# Mutating a minibinder against an opacity protein-related protein

The target is an opacity protein-related protein from Gammaproteobacteria, or possibly one domain of it.

Target sequence: MKTVISLLATSILFASSVQAETTQETMSNNQFGISFKSSDFGNDFNKDTSSDLKDIDEKFAMLGIHWGATKQLNEQQLTTRYVFLDYGNTEITLFDAYNKLVVERQLAILGVGQNIQHNFNDLFYVKAGAEIGLYHDELDVSVRSLSRADKNQSNTGALLAASVGAGIMFTEHWNLELGYKYQYLASNKFDGLDNVNFTKASQVFLGVNYNY

Starting binder sequence: SKHNGDDDAEERRRQARDNLVEWHEEDIEELEALLKALEDAGDPKYADIIAVVKMILDFFRGLLAIAKNL

All structures and outcomes here are computed rather than measured, so real binding may differ.

## Round 1: Ile49 to Met

Ile49, in the binder's second helix, rests against the target's Ser6. With Met in its place, predicted binding is reduced. The new side chain only grazes target Ser6, Ala9 and Thr10, and binder Phe60 loses target Val112, although binder Val52 picks up target Ser6. A flexible Met probably fits this target helix less snugly than a branched Ile.

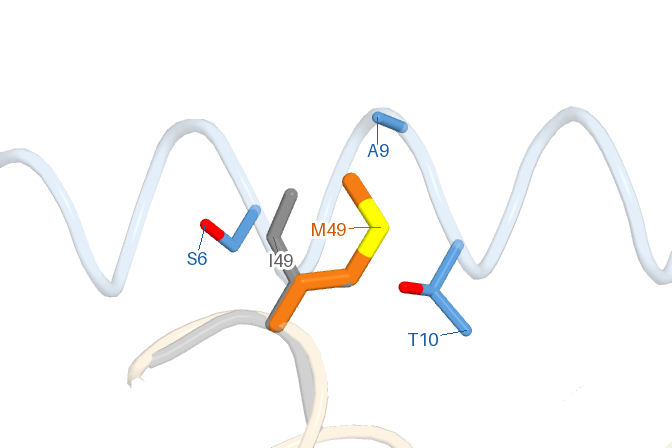
Ile49 to Met, with the old side chain in gray, the new one in orange, and target Ser6, Ala9 and Thr10 in blue. In every panel, a dashed line is a polar contact in that particular model; only those that persist from model to model count as bonds in the text.

## Round 2: Gln15 to Val

In the binder's first helix, Gln15 lies against the target's Asn74. Val comes out behind the starting design in the prediction. It gives up that contact and just brushes target Leu73, perhaps because it lacks the reach of Gln.

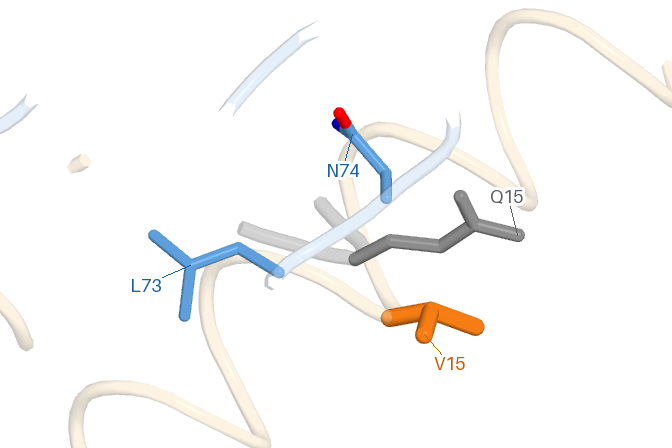
Gln15 to Val, beside target Leu73 and Asn74.

## Round 3: Ile56 to Ala

Binder Ile56, in the second helix, makes a hydrophobic contact with Val112 on a target strand. Trimming it to Ala brings a large predicted loss. The binder can no longer be placed reliably, which suggests that the interface needs nonpolar bulk here.

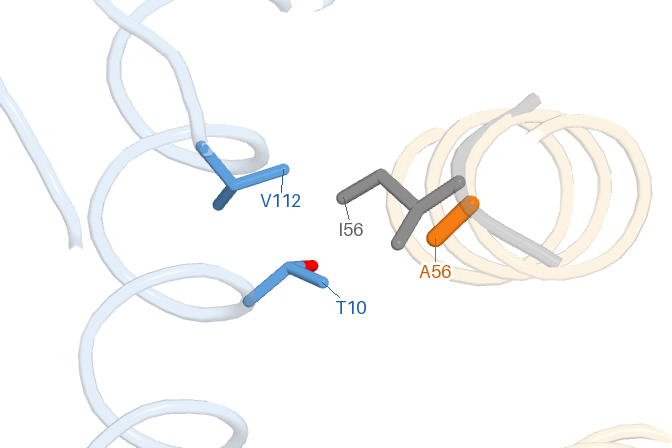
Ile56 to Ala, with target Thr10 and Val112.

## Round 4: Trp23 to Lys

From the binder's first helix, Trp23 lies across target Glu21, Lys71, Thr79 and Arg81, and hydrogen bonds to that glutamate. Lys is strongly disfavored by the calculation, and no dependable binding mode emerges. It likely suffers both from losing the broad ring and from bringing positive charge near the target's Lys71 and Arg81.

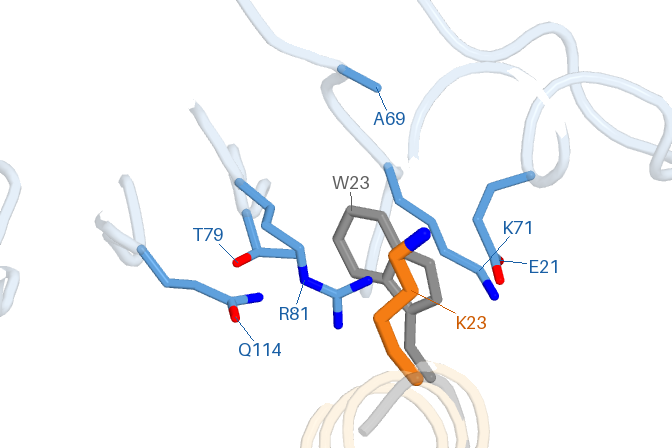
Trp23 to Lys, laid onto the earlier design's pose, among target residues including Glu21, Lys71, Thr79 and Arg81.

## Round 5: Asp18 to Glu

Asp18 sits in the binder's first helix and has no consistent contact with the target. Predicted binding is improved with Glu, making this the best design so far. Glu18 finds no regular partner either, so the contacts do not explain the gain. One possibility is that Glu, a better helix former than Asp, steadies the helix.

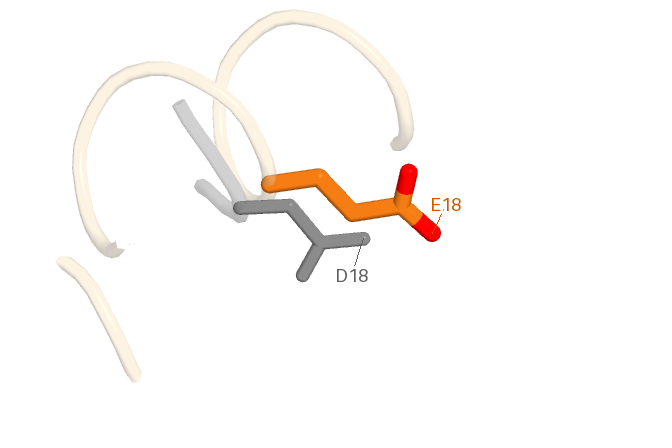
Asp18 to Glu, with no target residue close enough to be drawn.

## Round 6: His24 to Tyr

With Glu18 carried forward, the next mutation falls on binder His24, a first-helix residue that leans on target Gln114. Tyr comes out far behind in the prediction, and the binder's placement becomes uncertain. The larger ring may be hard to accommodate beside the target's Arg81 and Gln114.

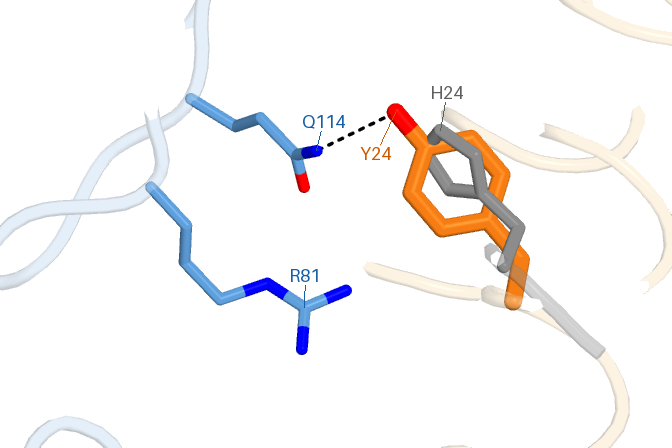
His24 to Tyr, near target Arg81 and Gln114.

## Round 7: Ile49 to Met

This mutation returns in the Glu18 design, where binder Ile49 makes only glancing contact with target Thr10. The predicted loss is large this time, and there is no trustworthy pose to inspect. So light a contact hardly explains the drop, but the shape of Ile may help seat the second helix.

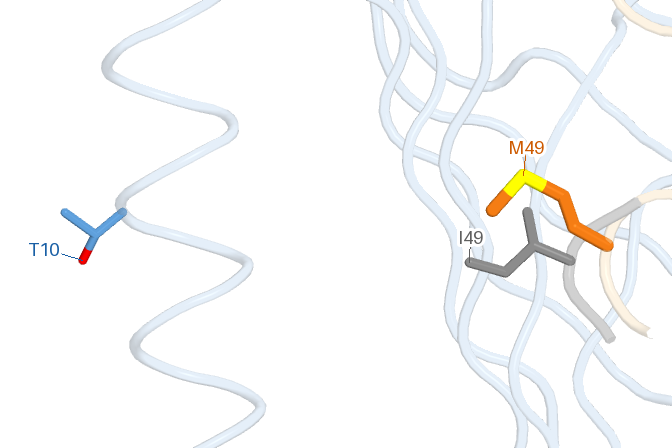
Ile49 to Met, next to target Thr10.

## Round 8: Ile49 to Gln

The same binder Ile49, just within reach of target Thr10, now becomes a polar Gln. Predicted binding is sharply reduced, with no well-defined pose. Since nonpolar Met also loses, the position seems to call for a compact, branched shape as well as hydrophobicity.

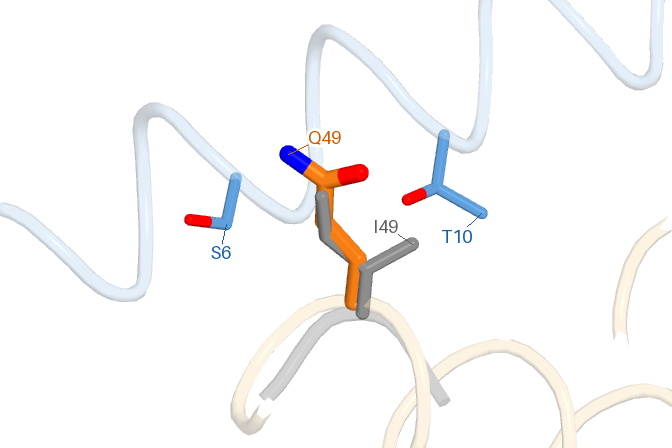
Ile49 to Gln, with target Ser6 and Thr10.

## Round 9: Trp23 to Asp

In the best design so far, binder Trp23 covers target Ala69, Lys71, Thr79 and Arg81. Asp is far inferior by the score and leaves the docking unresolved. A negative charge might have suited this basic patch, but Asp and Lys both fare badly, pointing to the missing ring as the likely common cause.

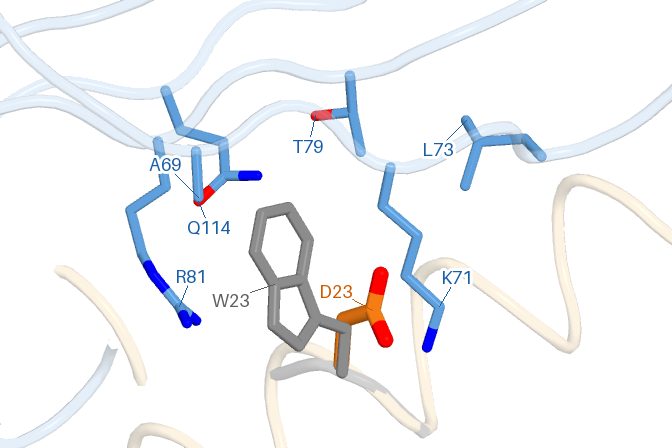
Trp23 to Asp, laid onto the earlier design's pose, among target residues including Ala69, Lys71, Thr79 and Arg81.

## Round 10: Glu30 to Val

Glu30, in the binder's first helix, has no persistent target contact at this stage. The calculation strongly disfavors Val. It skims target Ser17 and Glu21, while binder His24 gains a hydrogen bond to target Gln114 and binder Phe60 loses target Val112. These changes scarcely account for so large an effect, though Val's low helix propensity may contribute.

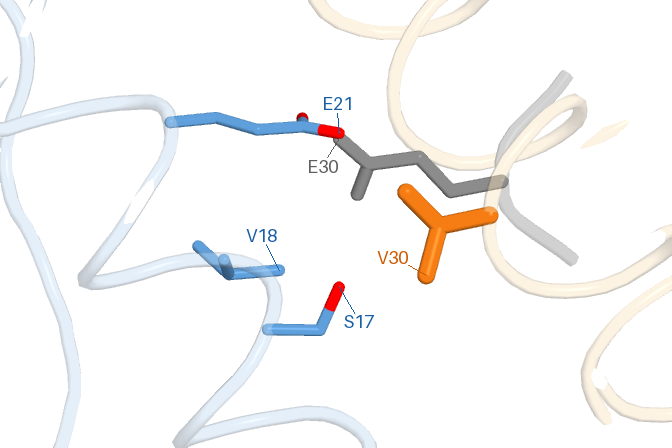
Glu30 to Val, near target Ser17, Val18 and Glu21.

## Round 11: His24 to Asp

Binder His24, still resting on target Gln114, is exchanged for a small acidic residue. The result is a predicted gain, and Asp24 joins Glu18 in the best design so far. Asp forms a salt bridge with target Arg81 and a hydrogen bond with target Gln114. A short side chain ending in a carboxylate appears to suit these polar partners better than a ring does.

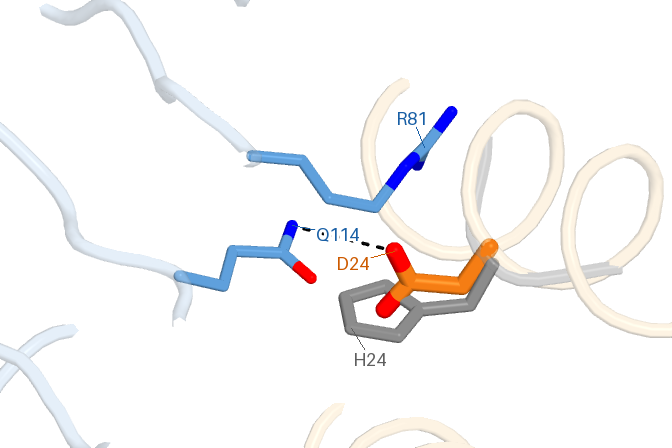
His24 to Asp, with the old binder laid onto the new pose beside target Arg81 and Gln114.

## Round 12: Trp23 to Phe

Binder Trp23 now sits against target Lys71, Thr79 and Arg81. Phe, a smaller aromatic, comes out behind in the prediction. It keeps those contacts, but the pose shifts. Binder Glu22 gains a salt bridge to target Lys71, while binder Asp24 loses its bridge to target Arg81 and binder Phe60 leaves target Gln114. The smaller ring seems to hold the patch at the expense of neighboring interactions.

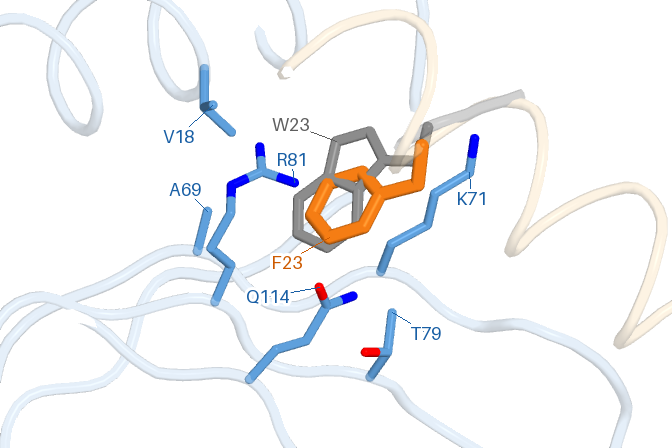
Trp23 to Phe, with the old binder laid onto the new pose, among target residues including Lys71, Thr79, Arg81 and Gln114.

## Round 13: Asp27 to Gly

Asp27, in the binder's first helix, lies against target Arg81 and forms a salt bridge with it. Gly is favored by the calculation and is carried into the best design so far. It hardly reaches that arginine, but binder Trp23 gains a backbone hydrogen bond to target Arg81 and a hydrogen bond to target Gln114. Binder Glu22 also forms a salt bridge with target Lys71. Removing the side chain may let the helix settle in a way that outweighs the lost charge pair.

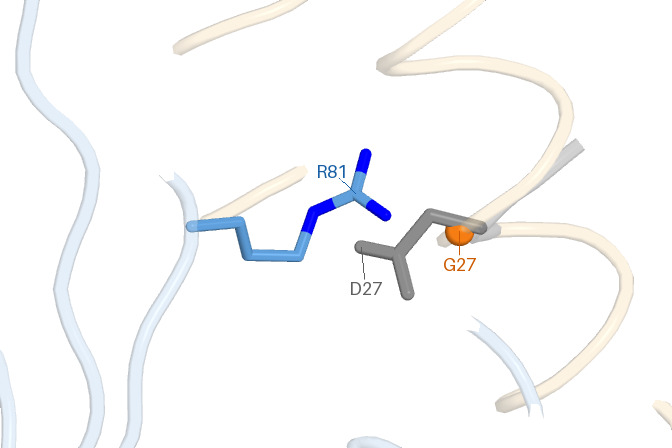
Asp27 to Gly, with the old binder laid onto the new pose beside target Arg81.

## Round 14: Trp23 to Phe

With Gly27 present, binder Trp23 touches target Glu21, Ala69, Lys71, Thr79 and Arg81, besides making its new hydrogen bonds. Phe leaves predicted binding essentially unchanged, and Trp is retained. Phe contacts target Lys71, Thr79, Arg81 and Gln114 and keeps the backbone hydrogen bond, though binder Leu20 loses target Ile116. Compared with round 12, this suggests that Gly27 makes the site more tolerant of a smaller ring.

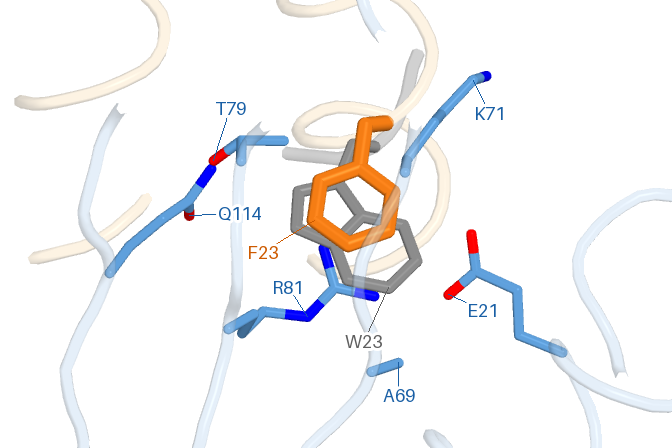
Trp23 to Phe, among target Glu21, Ala69, Lys71, Thr79, Arg81 and Gln114.

## Round 15: Asp24 to Gln

In the Gly27 design, binder Asp24 hydrogen bonds to target Gln114 but no longer shows its salt bridge. Replacing it with Gln gives a predicted loss. Gln hydrogen bonds to both Arg81 and Gln114 of the target, yet binder Leu20 loses target Ile116, binder Glu22 its bridge to target Lys71, and binder Trp23 its hydrogen bond to target Gln114. The longer, neutral side chain may nudge the helix away from these partners.

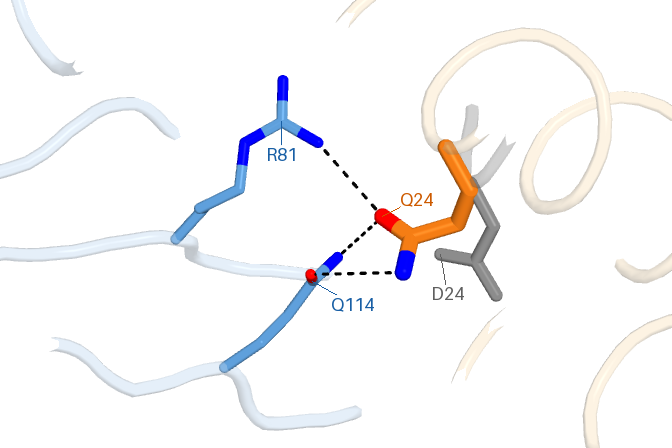
Asp24 to Gln, beside target Arg81 and Gln114.

## The final design

The overall best design combines Asp18 to Glu, His24 to Asp and Asp27 to Gly. Its predicted binding is greatly improved over the start, and its interface is modelled with confidence.

Final binder sequence: SKHNGDDDAEERRRQARENLVEWDEEGIEELEALLKALEDAGDPKYADIIAVVKMILDFFRGLLAIAKNL

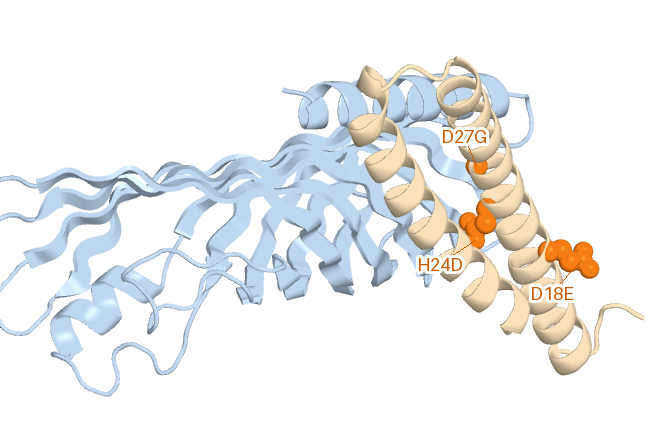
The whole final complex, with the target in pale blue, the binder in pale orange and the side chains that differ from the start as orange spheres.

## What this target wants from a binder

On the binder's first helix, the predictions favor an aromatic ring at position 23, spread over target Lys71, Thr79 and Arg81. Trp serves throughout, and Phe matches it once Gly27 is present. They also favor a short, acidic Asp at 24 facing target Gln114, Gly over Asp at 27, and Glu over Asp at 18, outside the interface.

On the second helix, they favor branched, hydrophobic Ile at 49 and 56, against target Ser6 and Val112 respectively. Binder Leu20, Met55, Phe59 and Phe60 supply further modelled packing, and binder Arg12 and Asn19 add hydrogen bonds, but their preferences are untested.

The calculations argue against Lys or Asp at binder position 23, larger side chains at 24, flexible replacements at 49, Ala at 56, and Val at 15 or 30.